The target is a DNA repair protein from Neisseriaceae, and the sequence used here may be a single domain of it. Its binding site spans several β-strands, the loops around them and one side of a neighbouring helix.

Target sequence: MNDLLSYKGYEGTVQYSKEDDCLHGRVLHIRSVLGYGGETLAEVKAMFEQAVDEYLVMCAEEGISPEKPYKGSLNVRLGAELHRQAAAMAARQHTSLNDLIVQAVERQVRETLPA

The starting design, a 67-residue minibinder: MSYRLEKQGNNVAVVITDKGREYRFIFEGDRLVGQSEIESPEDYRAFMRILRAIMPTIEEFRKEYLQ

Folding the sequences together gives this model.
Amino acid sequence: MNDLLSYKGYEGTVQYSKEDDCLHGRVLHIRSVLGYGGETLAEVKAMFEQAVDEYLVMCAEEGISPEKPYKGSLNVRLGAELHRQAAAMAARQHTSLNDLIVQAVERQVRETLPA
Amino acid sequence: MSYRLEKQGNNVAVVITDKGREYRFIFEGDRLVGQSEIESPEDYRAFMRILRAIMPTIEEFRKEYLQ
Repeated sequence: MNDLLSYKGYEGTVQYSKEDDCLHGRVLHIRSVLGYGGETLAEVKAMFEQAVDEYLVMCAEEGISPEKPYKGSLNVRLGAELHRQAAAMAARQHTSLNDLIVQAVERQVRETLPA
Repeated sequence: MSYRLEKQGNNVAVVITDKGREYRFIFEGDRLVGQSEIESPEDYRAFMRILRAIMPTIEEFRKEYLQ
């Protein structure tokens, strides 16, 4: 299943575990690890929405601002060799390393996920 | 059911919420070393299926936050 669940601005995955004959998933792009599971897609969708609601309630009770799923900024670790290669390529193309990475990611996303 | 992962000492706690109740499962590495009381055999089996399915996520959490 390639589509993501969506609720109140959050997205979540759905995966089928053949070994355990269950559906499960997790809320994406937050540091907290929140997930859900069930036997049917309808159940999993309901549990995703419940997990988001419970997360928001918990944040309010603890006085914490809920994490926003997508800020557009992240840290990556390329390893020394790939980092050097990418920096050299960016320099040869008269672009920044950041822009090079963004362009590469954009291409991969468009090739892998439906538009 | 829904779940969240929490640090508990040097262990990972998986907190499952199902039908308005919370159940805790404490993992030392990949070994289950503590759990809440579960009266329903059906619920126990469902919880164990999910815990096994999400073991990679539990391991990822442990590697990132406990070591």

All structures and binding effects described here are computed, not measured.

The binder's first strand pairs with the target through backbone hydrogen bonds, from Met1, Tyr3 and Leu5 to target Gly37, Gly35 and Val33, respectively. Its helix lies across the adjoining surface, making both nonpolar contacts and salt bridges. Each round edits the reference, meaning the best design so far, and is compared with it.

Round 1 tries A53F, which is predicted to be strongly deleterious. Ala53, in the binder's helix, rests against target His24. The edited binder cannot be placed with confidence, so its contacts are unknown, but a phenyl ring probably needs more room than the helix leaves here. The starting design remains the reference.

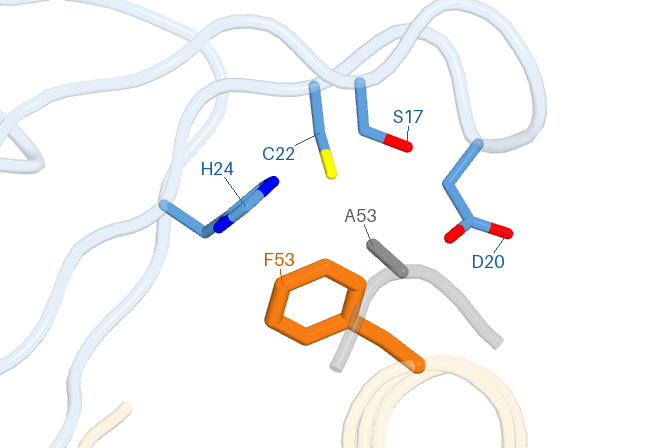
A53F near target Ser17, Asp20, Cys22 and His24, with the old side chain in gray, the new one in orange and target residues in blue. Dashes in these pictures mark polar contacts in a single prediction; the description keeps to bonds found in a majority of the models.

In round 2, M1Q is predicted to destabilize the complex severely and is discarded. Met1 begins the binder's first strand and hydrogen-bonds to target Gly37. Glutamine could form the same backbone bond, yet no reliable binding mode emerges. This suggests that methionine's nonpolar side chain also helps seat the end of the strand.

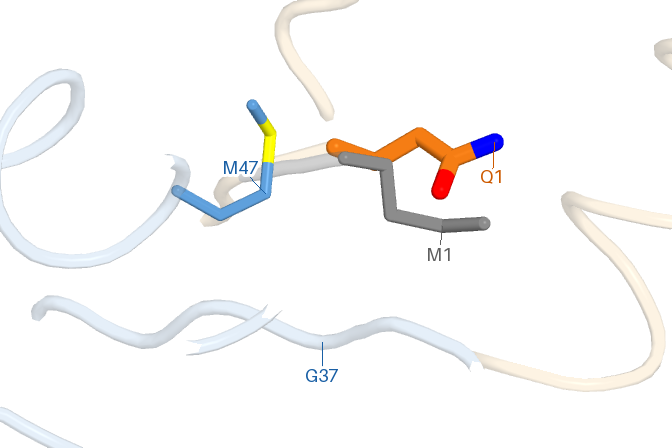
M1Q shown with target Gly37 and Met47.

Round 3 introduces L5P, with a strongly deleterious predicted effect. Binder Leu5 meets target Val33 through both packing and a backbone hydrogen bond. Proline has no amide hydrogen and fits poorly in a paired strand, which may be why this variant has no dependable modelled complex. Leucine stays.

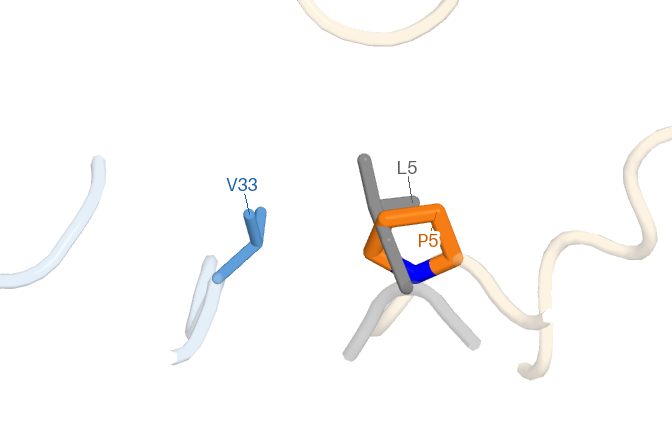
L5P beside target Val33.

R4H, in round 4, is predicted to be neutral and is not adopted. Whether arginine or histidine, this residue of the binder's first strand only grazes target Val33 and Leu34. Side chains alternate between the faces of a strand, so position 4 likely points away from the surface that its neighbours engage.

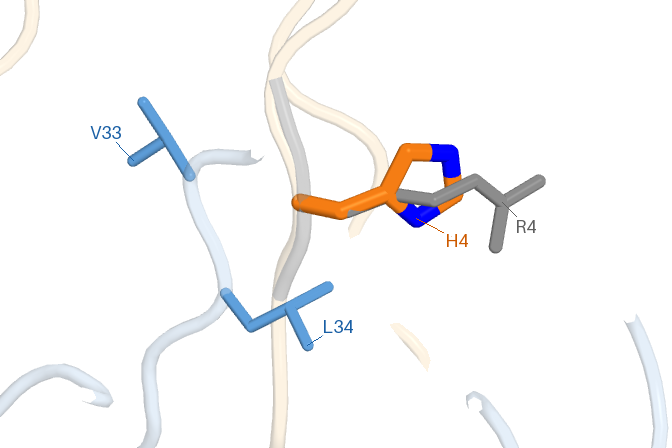
R4H alongside target Val33 and Leu34.

Round 5 tests L5I+A53P, and the pair is predicted to destabilize the complex. In the binder's strand, Ile5 keeps the backbone bond and packing with target Val33. In the helix, Pro53 touches target Ser17 as well as His24, while binder Ile50 loses contact with target Cys22. Proline may distort the helix, but its effect cannot be separated from that of isoleucine. Neither edit is kept.

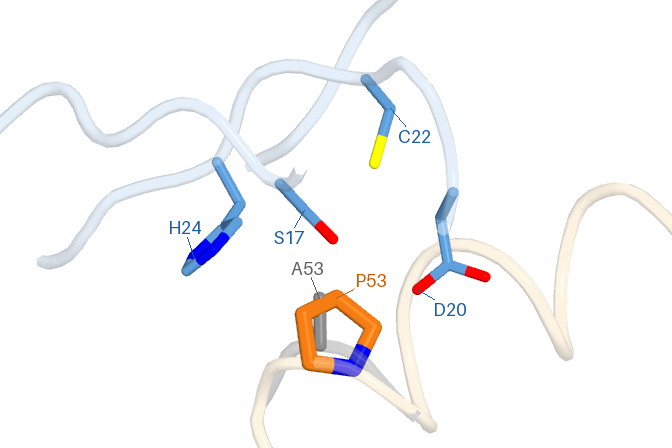
A53P among target Ser17, Asp20, Cys22 and His24.

Round 6 tries A46F, which is predicted to be beneficial. Ala46 in the binder's helix has no consistent contact with the target, whereas Phe46 lies against target Gly38 and Glu39. Glycine leaves the backbone exposed, and a flat ring plausibly covers surface that a methyl group cannot reach. Binder Met1 also gains packing against target Gly37, and binder Ile54 against target His24. This design becomes the reference.

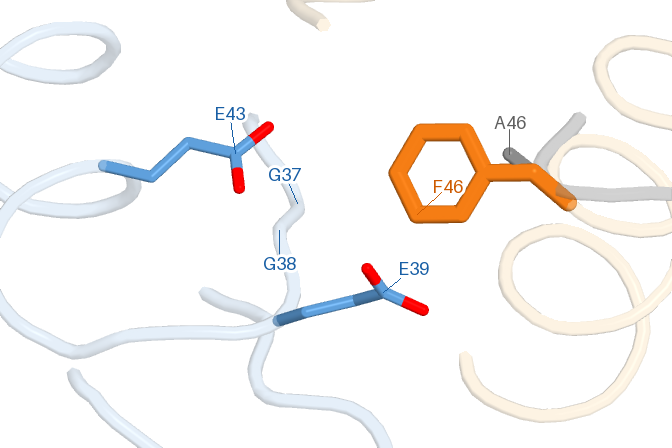
A46F with target Gly37, Gly38, Glu39 and Glu43.

In round 7, L5E is predicted to destabilize the complex greatly, so the reference stands. Binder Glu5 retains the backbone bond and packing with target Val33, and the contacts alone do not account for the loss. A likely cost is that of stripping water from a carboxylate next to a nonpolar side chain.

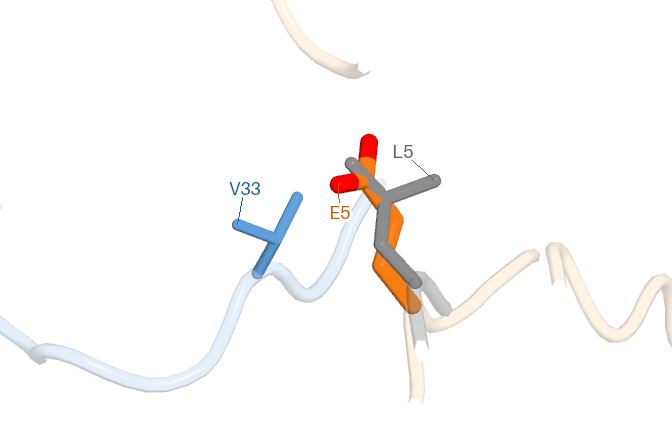
L5E next to target Val33.

Round 8 combines I50M+A53S, for which the prediction is deleterious. Both edits are in the binder's helix. Met50 covers target Cys22 and Gly37 as isoleucine does, while Ser53 stays against target His24 and adds packing and a backbone hydrogen bond to Asp20. These contacts offer no clear explanation. Serine's polarity and weaker helix preference could contribute, as could methionine's flexibility. The pair is dropped.

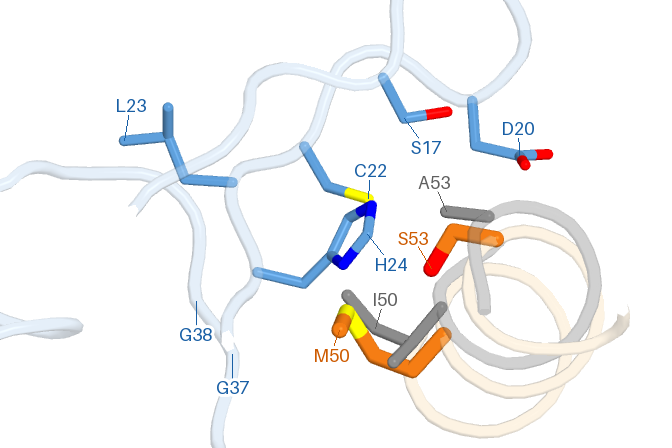
I50M+A53S with nearby target residues, including Asp20, Cys22, His24 and Gly37.

For L5V+R49I in round 9, the predicted effect is strongly deleterious, and neither edit is retained. Binder Val5 preserves the contacts with target Val33. In the binder's helix, Arg49 hydrogen-bonds to the backbone of target Asp20 and Asp21 and forms a salt bridge with Glu39, whereas Ile49 merely rests against Asp20 and Cys22. Losing that network on an acidic patch is a plausible cause, though the shorter side chain at position 5 may share the blame.

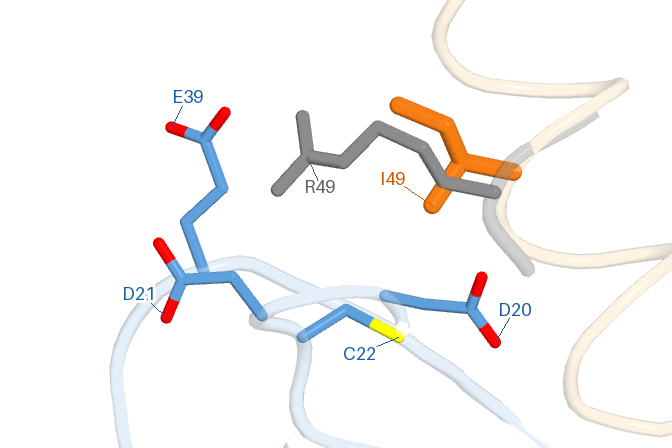
R49I near target Asp20, Asp21, Cys22 and Glu39.

Round 10 makes the edit L5S, predicted to destabilize the complex sharply. Binder Ser5 still pairs with and touches target Val33, so no contact is visibly missing. Taken with the glutamate result, this suggests that backbone pairing is not enough and that leucine's hydrophobic bulk matters. The reference is unchanged.

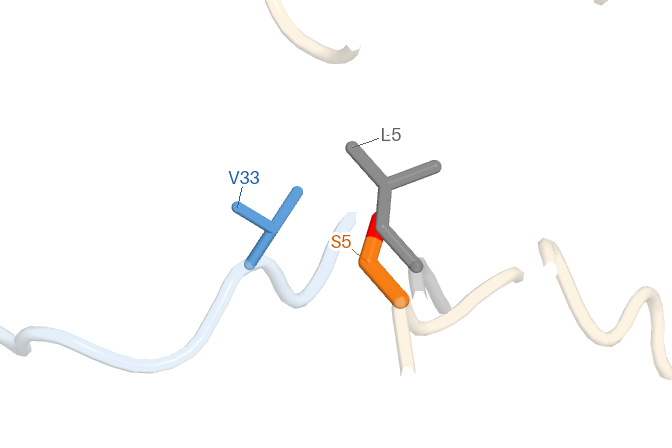
L5S shown with target Val33.

In round 11, R52K+F61K is predicted to be deleterious and is set aside. On the binder's helix, Lys52 remains against target Asp20 but lacks arginine's salt bridge. Lys61 takes over phenylalanine's contact with target Val33 and hydrogen-bonds to the backbone of Arg31, while binder Ser2 gains a bond to target Glu54. The new bonds apparently fail to make up for the missing salt bridge, the missing aromatic ring or both.

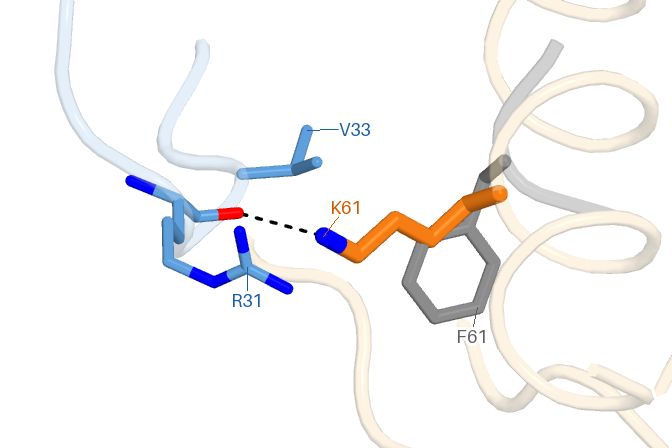
F61K beside target Arg31 and Val33.

Round 12 tests F46L, with a neutral predicted outcome. Binder Leu46 keeps the contact with target Glu39 but not Gly38, and binder Thr57 no longer leans on target Arg26. A sizeable aliphatic side chain seems able to stand in for the ring here. With no clear gain, the reference keeps Phe46.

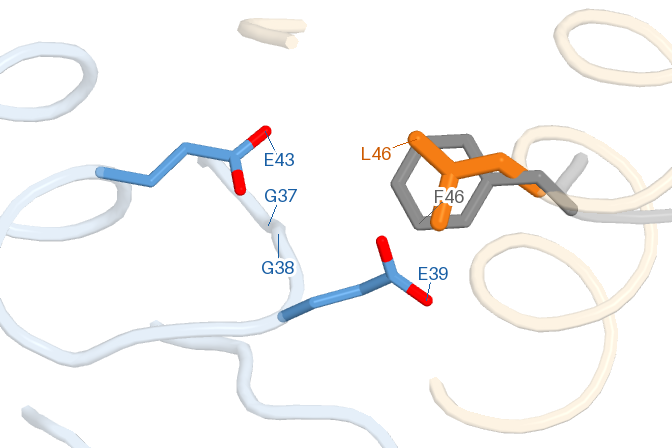
F46L near target Gly37, Gly38, Glu39 and Glu43.

F46Y+I50M, in round 13, is predicted to leave the stability of the complex about the same. Binder Tyr46 trades packing against target Gly38 and Glu39 for a hydrogen bond to Glu43, and binder Met50 reaches target Gly38 in addition to Cys22 and Gly37. Methionine is thus tolerated in this setting, which casts some suspicion on serine in round 8, although the two present edits could be offsetting each other. Neither is carried forward.

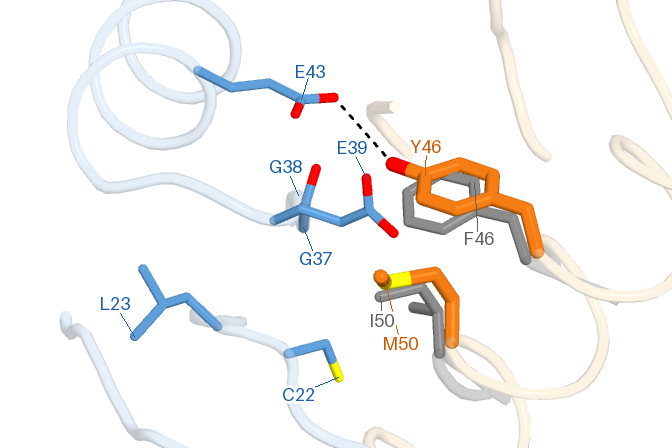
F46Y+I50M with surrounding target residues, including Cys22, Gly38, Glu39 and Glu43.

Round 14 introduces E60W, which is predicted to be neutral. Glu60 in the binder's helix forms a salt bridge with target Arg26, while Trp60 instead settles against target Val33. Binder Tyr65 gains a hydrogen bond to the backbone of target Arg31, and binder Thr57 loses contact with target Arg26. The gains and losses appear to cancel, and Glu60 is retained.

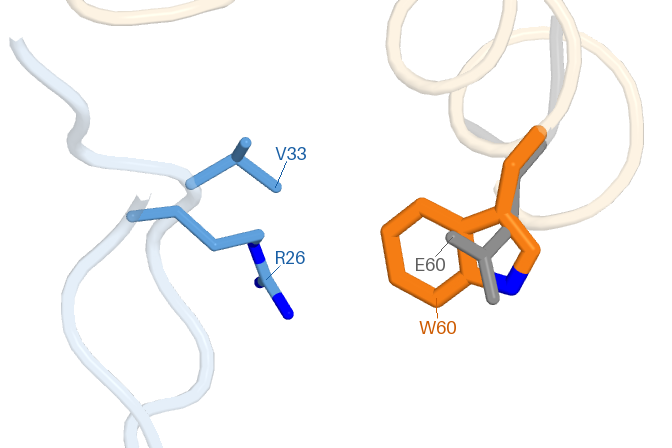
E60W with target Arg26 and Val33.

In round 15, M1N+R49Y is predicted to be highly destabilizing, and the reference holds. No trustworthy arrangement of the complex is found for this variant. In the reference, Met1 pairs with and lies against target Gly37, and Arg49 links target Asp20, Asp21 and Glu39. Either edit could be responsible: asparagine is a polar amide like the glutamine of round 2, and tyrosine cannot supply arginine's charge.

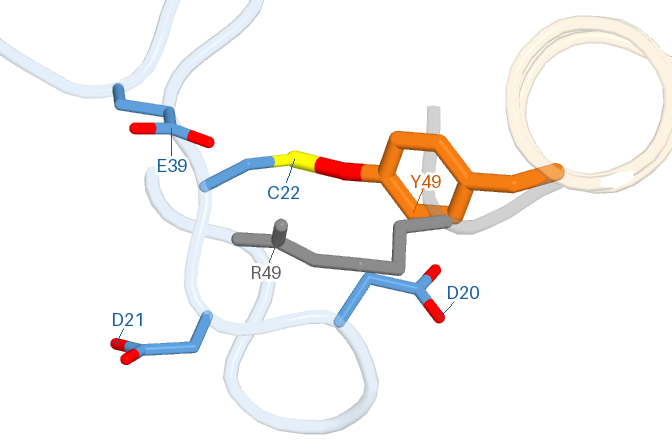
R49Y among target Asp20, Asp21, Cys22 and Glu39.

Round 16 tests T17N+I50V, and the pair is predicted to stabilize the complex. Thr17, in the binder's second strand, makes no lasting target contact, but Asn17 forms a backbone hydrogen bond with target Gln50 and rests against Glu54. Binder Ser2 gains a hydrogen bond to target Gln50 and packing against Gln50 and Ala51. In the binder's helix, the smaller Val50 keeps contact with target Gly37 but not Cys22. Closer engagement of the target's helix may explain the gain, though neither edit is tested alone. Both enter the reference.

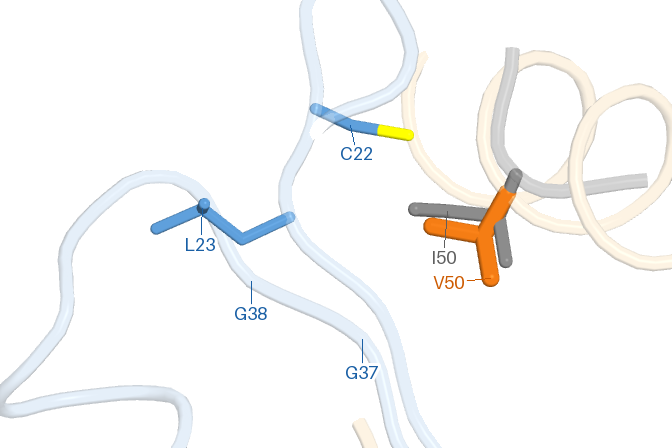
I50V near target Cys22, Leu23, Gly37 and Gly38.

The best design overall carries T17N+A46F+I50V. Its interface is modelled with confidence, and its complex is predicted to be far more stable than that of the starting design.

Final sequence: MSYRLEKQGNNVAVVINDKGREYRFIFEGDRLVGQSEIESPEDYRFFMRVLRAIMPTIEEFRKEYLQ

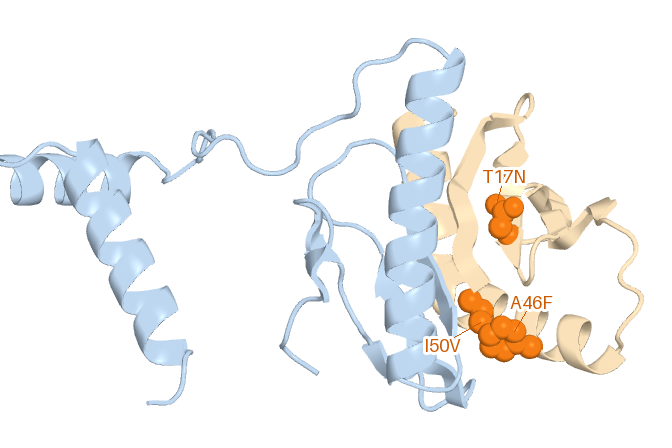
The whole final complex, with the target in pale blue, the binder in pale orange and the side chains of T17N+A46F+I50V as orange spheres.

Against this target, the predictions favor a binder strand whose positions 1, 3 and 5 pair with the backbone of target Gly37, Gly35 and Val33 and cover that stretch with largely nonpolar side chains, here methionine, tyrosine and leucine. Nearby, the polar binder residues Ser2 and Asn17 engage Gln50 and Glu54 on the target's helix, although the support for Asn17 comes only in combination with Val50.

Along the binder's helix, they favor a large hydrophobic or aromatic residue at 46 near target Gly38 and Glu39, a nonpolar residue at 50 over target Gly37, and alanine at 53 against target His24. They also support keeping binder Arg49 and Arg52 at the acidic patch and binder Phe61 at target Val33, though this rests on paired edits. Binder positions 4 and 60 each tolerate the one substitution tried.

The edits predicted to be worth avoiding are proline or polar side chains at binder position 5, a polar amide at 1, a bulky ring at 53 and probably any loss of the arginines at 49 and 52. An extra modelled hydrogen bond is not, by itself, a reason to expect tighter binding.